# Mutating a minibinder against dTDP-4-dehydrorhamnose 3,5-epimerase

A patch of strands and loops on bacterial dTDP-4-dehydrorhamnose 3,5-epimerase mixes nonpolar side chains with charged ones. A 73-residue minibinder lays its second helix across this surface.

Target: MKVSNAVLKDVLIIEPSIFGDARGLFFEPFNSITWGEKGLPTNFVQDNQSFSYKGVLRGLHFQKGDYAQGKLVRAITGKVLDVAVDLRPDSPTFKQWEFFELDAQSNKMVYIPVGFAHGFLALEDSIFAYKCTAGYNKASEGGILWNDPTLKIEWPVENPNVSDKDMVLPTLEEYLAQA

Starting binder: QEEAIRREYDETMRRYLELREQLRKAQAAQAQGRGDLKGLIEELKLQILAAKRRIITLKYRRQFNNPDASFDQ

Modelled complex:
């Protein structure tokens, strides 16, 4: 297992050891024992899975306060363009965002700590899965508009399929003014 | 239009690789105690991030509607 740092502070890129033969492949997306030995996060309490058609964009999402979530994200099938945005005011990468290409061939994963907004664009029909360090809490839901004019995330498509809920998320400027 | 996108992709990829090498050298020098390189390292990381963003955008701007088109050879 190879662990490297993203440019965004405290975001980890995780490349599992994949064991393959003529029948297929085997790997461990998560193992709390070996991750604990390496000082990696192990406090995941909820798993989520979604299917998205090509062109679907979900995000940018987070939960506030006591329900803030660290997330271990991966594509089970297909390919997504994943994004994290650093919302921590004291971070050296505050207001920066980074793309991660996640697909079922590489099985690359990303750990996104608490204090980040998260989203993705499905580049193919995809099953996306992630582990969370805190459970879902509706009252703590927050988000940033996917095409926020301050972040200017360079999504490679002009007209992604975005939910009505995600279309009306606050801009970064509106979010920061409420803080 | 596609030729301009490919040209920018190739130029940005070359710049990205140069920045990655500069970062590797700066980090190695810092680890050896060869001065305070914190400011240079942070600037290189931000330039790498900008290059990575553009490379990925150009790649999928071309490939999203043409999945057989690839810059990778």
């Amino acid at each position: 297992m190879k662990v490297s740092n993203a440019v965004l502070k405290d975001v980890l890129i995780i490349e599992p050891s994949i064991f393959g033969d003529a029948r297929g492949l085997f790997f461990e997306p998560f193992n709390s024992i070996t991750w604990g030995e390496k000082g990696l996060p192990t406090n995941f309490v909820q798993d989520n899975q979604s299917f998205s058609y090509k062109g679907v964009l979900r995000g940018l999402h987070f939960q506030k306060g006591d329900y803030a979530q660290g997330k271990l994200v991966r594509a089970i099938t297909g390919k997504v363009l994943d994004v994290a945005v650093d919302l921590r005011p004291d971070s050296p990468t505050f207001k920066q965002w980074e793309f991660f290409e996640l697909d079922a061939q590489s099985n690359k994963m990303v750990y996104i700590p608490v204090g980040f907004a998260h989203g993705f664009l499905a580049l193919e029909d995809s099953i996306f899965a992630y582990k969370c360090t805190a459970g879902y809490n509706k009252a703590s839901e927050g988000g940033i508009l996917w095409n926020d004019p301050t972040l200017k995330i360079e999504w490679p498509v002009e007209n992604p399929n975005v939910s009505d809920k995600d279309m009306v998320l606050p801009t970064l400027e509106e979010y920061l003014a409420q803080a | 239009q596609e030729e301009a996108i490919r040209r920018e992709y190739d130029e940005t990829m070359r710049r990205y690789l140069e920045l990655r090498e500069q970062l590797r050298k700066a980090q190695a020098a810092q680890a050896q105690g060869r001065g305070d390189l914190k400011g240079l390292i942070e600037e290189l990381k931000l330039q790498i991030l900008a290059a990575k963003r553009r490379i990925i955008t150009l790649k999928y701007r071309r490939q999203f509607n043409n999945p057989d088109a690839s810059f990778d050879q």

All structures and binding effects here are computed estimates that await experimental testing. Each mutant is made from and compared with the parent sequence, the best design so far. Mutated residues belong to the binder, and their contact partners to the target.

## I48M and Y60R

I48 grazes V7, while Y60 hydrogen-bonds to K79 and E101 and rests against L123 and P156. Does binding survive I48M and Y60R intact?

No, predicted binding weakens sharply. No reliable bound arrangement emerges. Losing the well-connected tyrosine is the likelier cause, though neither mutation is tested alone.

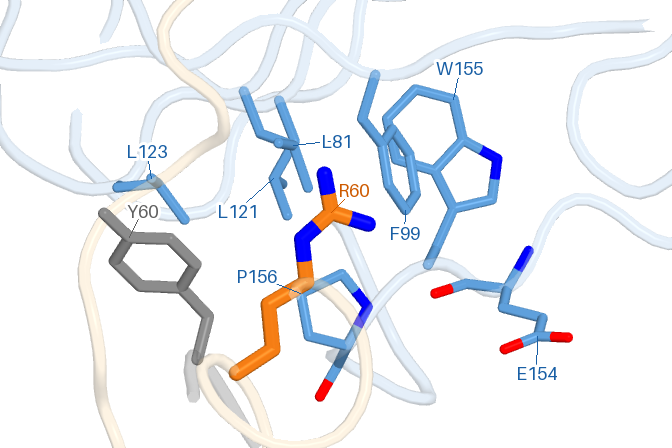
Y60R is overlaid on the parent's pose, with the old side chain gray, the new one orange and target residues, including L123 and P156, blue. In every panel, a dashed line is a polar contact in that particular model; the discussion ignores those that don't recur across predictions.

## F64W and N65K

F64 touches K54, G55, L123 and V157, and its backbone hydrogen-bonds to K54; N65 has no lasting contact. How do F64W and N65K look for binding?

Unremarkable, with predicted binding about unchanged, so the parent sequence stays. W64 keeps the packing partners and K65 remains free. The backbone bond and the salt bridge from binder R54 to target E154 disappear, apparently at little cost.

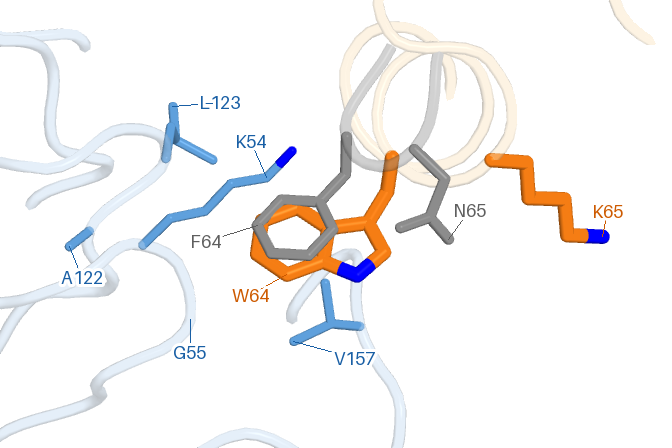
F64W and N65K are shown with target K54, L123 and V157.

## K52Q and R53N

K52 forms a salt bridge with E98 and hydrogen-bonds to the F99 backbone. R53 lies against W97, bonding to its backbone and to Q96. Would you expect K52Q and R53N to loosen the binder's hold?

No, they tighten the predicted hold, and this mutant becomes the parent sequence. Q52 hydrogen-bonds to E98, N53 touches W97 and F99 and bonds to both backbones, and binder L49 gains contact with W97. A short amide may suit this exposed strand backbone, but the credit belongs to the pair.

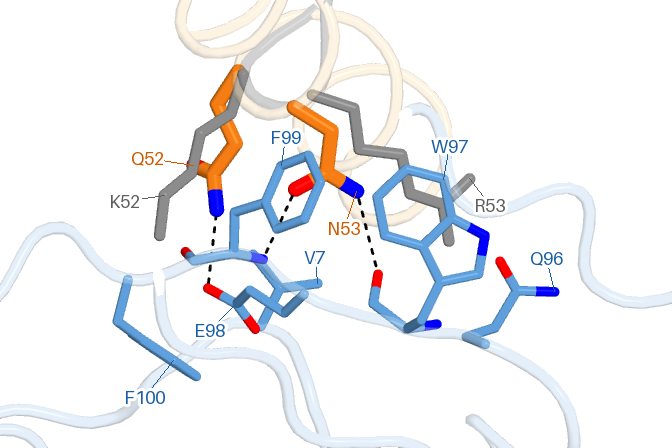
K52Q and R53N are shown with target W97, E98 and F99.

## Q52L and R54E

Q52 hydrogen-bonds to E98, and R54 pairs with E154. Are Q52L and R54E favourable for binding?

No, they are predicted to be very unfavourable. The binder cannot be placed with confidence. Leucine's side chain cannot hydrogen-bond, and glutamate may repel E154; either could be responsible.

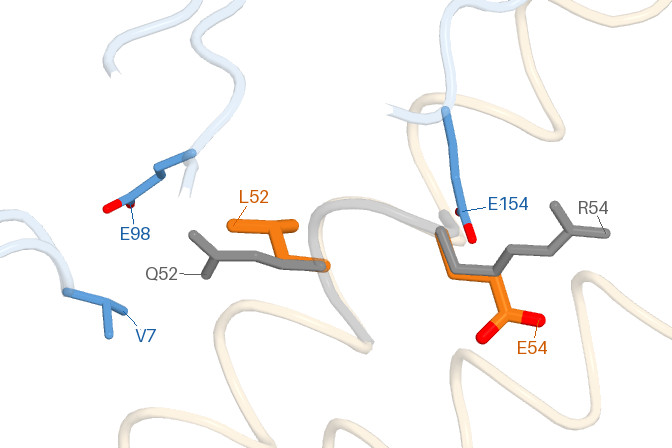
Q52L and R54E are overlaid on the parent's pose beside target E98 and E154.

## Q52I and N53D

Q52 bonds to E98, and N53 to the W97 and F99 backbones. Does binding survive Q52I and N53D intact?

No, computed binding is far weaker. The complex is too uncertain to inspect, but both mutations remove hydrogen-bond donors, and aspartate may be unwelcome near target E98.

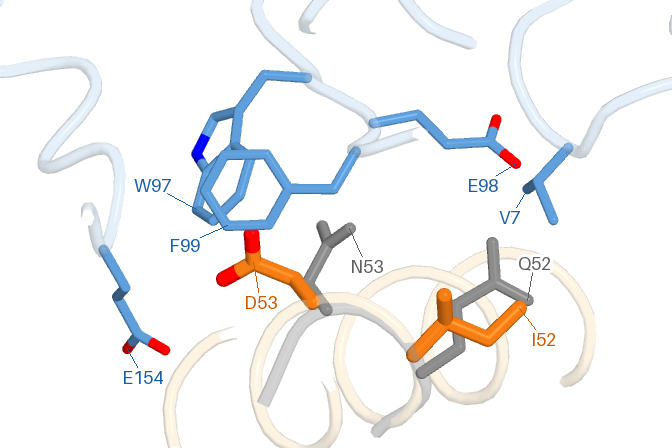
Q52I and N53D are overlaid on the parent's pose beside target W97, E98 and F99.

## E18D and D36E

Neither E18, in the first helix, nor D36, in a loop, steadily touches the target. How do E18D and D36E look for binding?

Unremarkable: predicted binding is much the same, and the parent sequence stays. Both residues keep their charge and remain unengaged, which probably explains it.

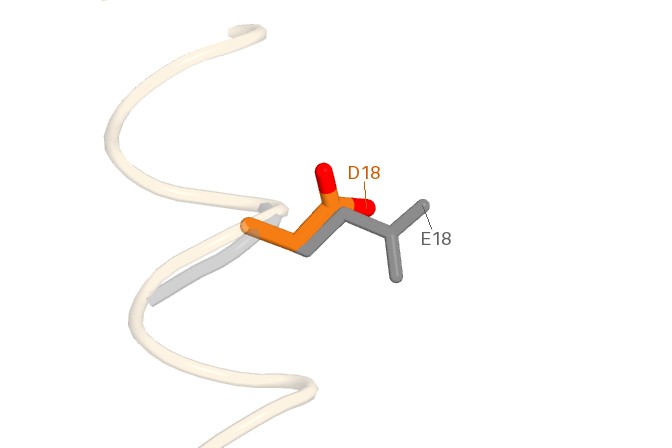
E18D is shown with no target residue near enough to draw.

## E42Q and R62V

In the second helix, E42 just brushes P92, and R62 has no regular partner. Would you expect E42Q and R62V to loosen the hold?

No, the modelled hold tightens, and both mutations join the parent sequence. Q42 hydrogen-bonds to the P92 backbone, while V62 stays free. Binder T57 and R61 gain contact with P156, and the F64 backbone bond to K54 is seen again. Glutamine can donate a hydrogen bond where glutamate cannot, a plausible explanation, although R62V may contribute.

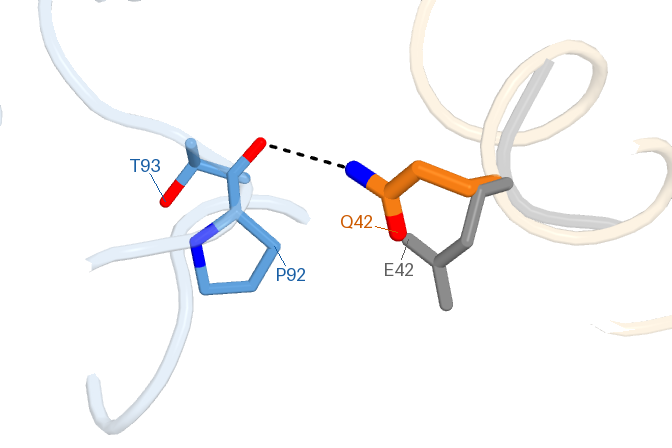
E42Q is shown with target P92 and T93.

## L49F and Y60R

L49 nestles among V7, Q96, W97 and E98. Y60 touches K79, L123 and P156 and bonds to E101. Are L49F and Y60R favourable for binding?

No, the prediction is strongly unfavourable. No dependable complex forms in the model. Both mutants carrying Y60R fare badly, though phenylalanine may also crowd its site.

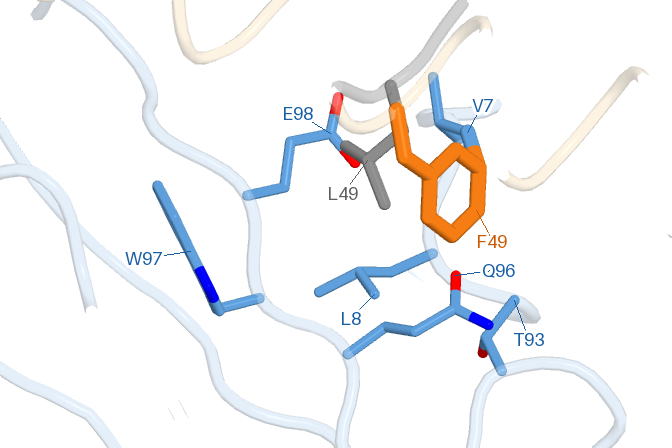
L49F is shown with target V7, Q96, W97 and E98.

## L49M and N53W

L49 and N53 both touch W97, and N53 also engages F99. Does binding survive L49M and N53W intact?

No, predicted binding falls steeply. The binder's placement becomes uncertain. Tryptophan probably cannot reproduce asparagine's close backbone bonding, while methionine's share is unknown.

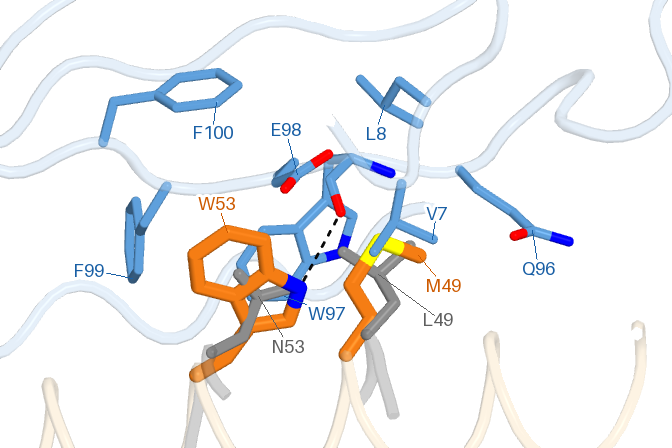
L49M and N53W are shown with target V7, W97 and F99.

## E18D and F64W

E18 has no stable contact, while F64 lies against K54, G55, L123 and V157. How do E18D and F64W look for binding?

Neutral, with computed binding about level, so neither is kept. W64 retains the backbone bond to K54 and also reaches L121, suggesting room for a larger ring but no evident reward.

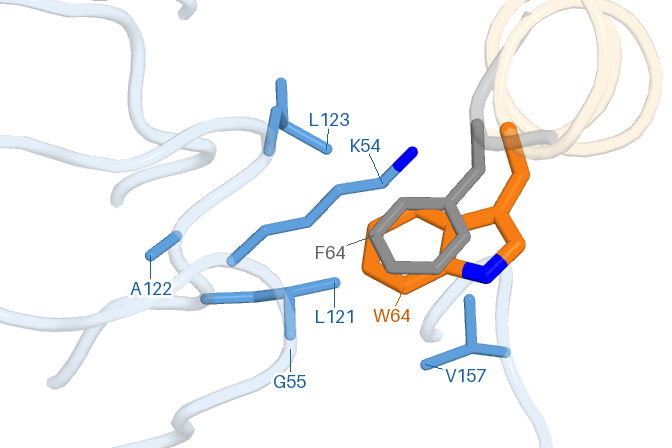
F64W is shown with target K54, L121, L123 and V157.

## L49F and R61G

L49 sits against V7 and the strand from Q96 to E98, and R61 leans on P156. Would you expect L49F and R61G to loosen the hold?

Yes, the predicted hold loosens greatly. There is no trustworthy bound structure. Glycine removes a side chain and may destabilize the helix, but L49F is again a suspect.

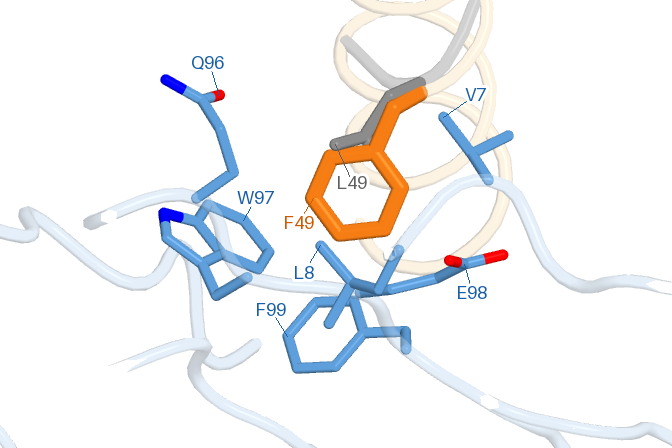
L49F is overlaid on the parent's pose beside target V7, W97 and E98.

## D36E and F64W

D36 lacks a steady partner, and F64 covers K54, G55, L123 and V157. Are D36E and F64W favourable for binding?

They are predicted to be neither favourable nor harmful, and the parent sequence stays. E36 remains free and W64 again adds L121, so an extra contact need not mean an improvement.

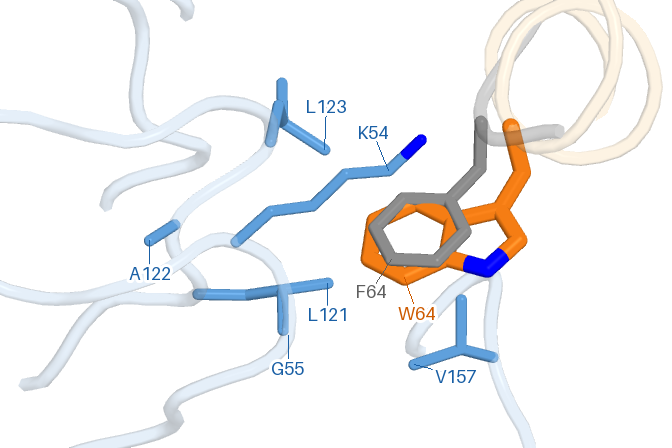
F64W is shown with target G55, L121, L123 and V157.

## L49F and F64Y

L49 touches V7, Q96, W97 and E98; F64 touches K54, G55, L123 and V157. Does binding survive L49F and F64Y intact?

No, modelled binding weakens greatly. Y64 hydrogen-bonds to the G55 backbone, but F49 loses W97. Binder Q42 loses its bond to P92, and binder L46 and N53 their packing against Q96 and F99, respectively. These losses surround position 49, suggesting that its ring props the helix away, although F64Y is not cleared.

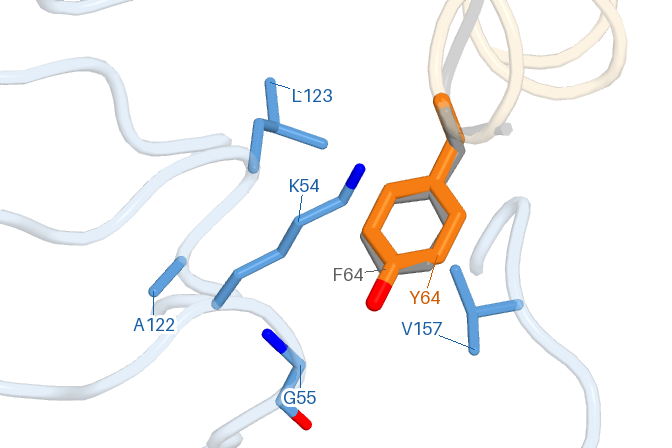
F64Y is shown with target K54, G55, L123 and V157.

## K45W and N53H

K45 skims V7, while N53 bonds to the W97 and F99 backbones. How do K45W and N53H look for binding?

Poor; predicted binding deteriorates severely. W45 settles against V7, but H53 keeps only W97. Binder Q52 loses its bond to E98, and binder I56 its contact with E101. Histidine may fit the strand badly, or tryptophan may shift the helix.

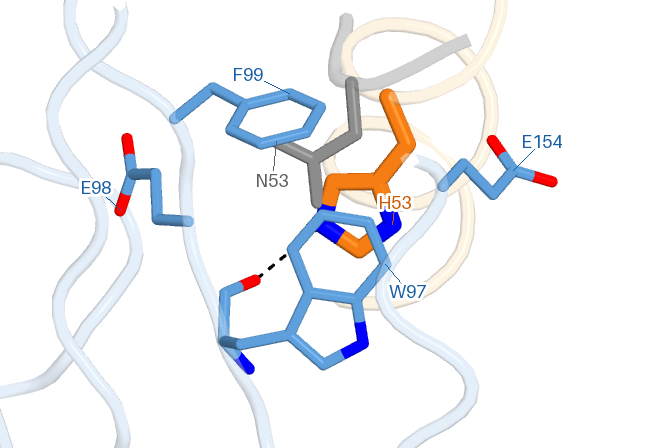
N53H is shown with target W97, E98 and F99.

## T57E and Y60M

T57 bonds to the E154 backbone and touches P156; Y60 contacts K79, E101, L123 and P156. Would you expect T57E and Y60M to loosen the hold?

Yes, the computed hold is far looser. No convincing placement is found. Glutamate may repel E154, and methionine lacks tyrosine's ring and hydroxyl.

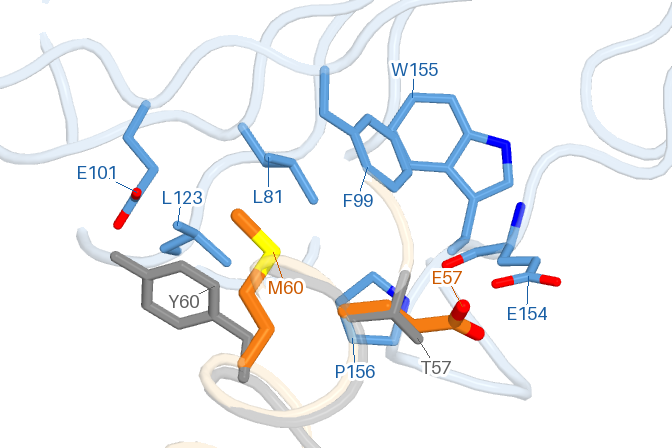
T57E and Y60M are overlaid on the parent's pose beside target E101, E154 and P156.

## What this target wants from a binder

The best design carries E42Q, K52Q, R53N and R62V and is predicted to bind better than the start.

Final binder: QEEAIRREYDETMRRYLELREQLRKAQAAQAQGRGDLKGLIQELKLQILAAQNRIITLKYRVQFNNPDASFDQ

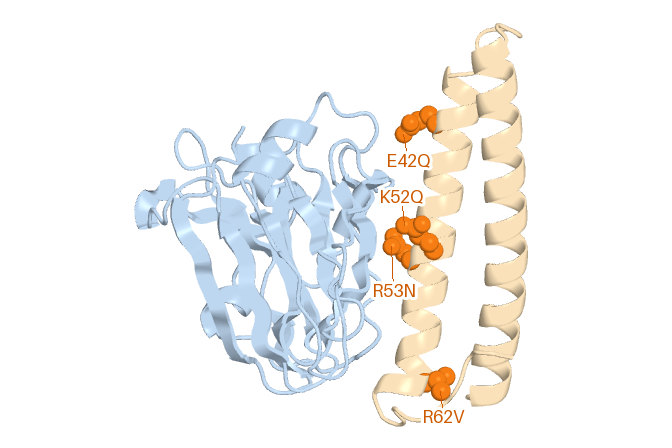
The final complex shows the target in pale blue, the binder in pale orange and the side chains that differ from the start as orange spheres.

The predictions favour a helix with neutral amides at binder positions 42, 52 and 53, bonding respectively to the target's P92 backbone, E98, and the W97 and F99 backbones. Aliphatic L46, L49 and I56 supply packing, small polar T57 meets target E154, and basic R54 and K59 pair with target E154 and E101. Binder Y60 contributes a ring and a hydroxyl, R61 rests on target P156, and position 64 accepts phenylalanine or tryptophan.

The predictions argue against phenylalanine at binder position 49, nonpolar residues at 52, rings at 53, acids at 53, 54 or 57, glycine at 61, and replacing Y60. Because every mutant carries two mutations, each single-position preference remains an inference.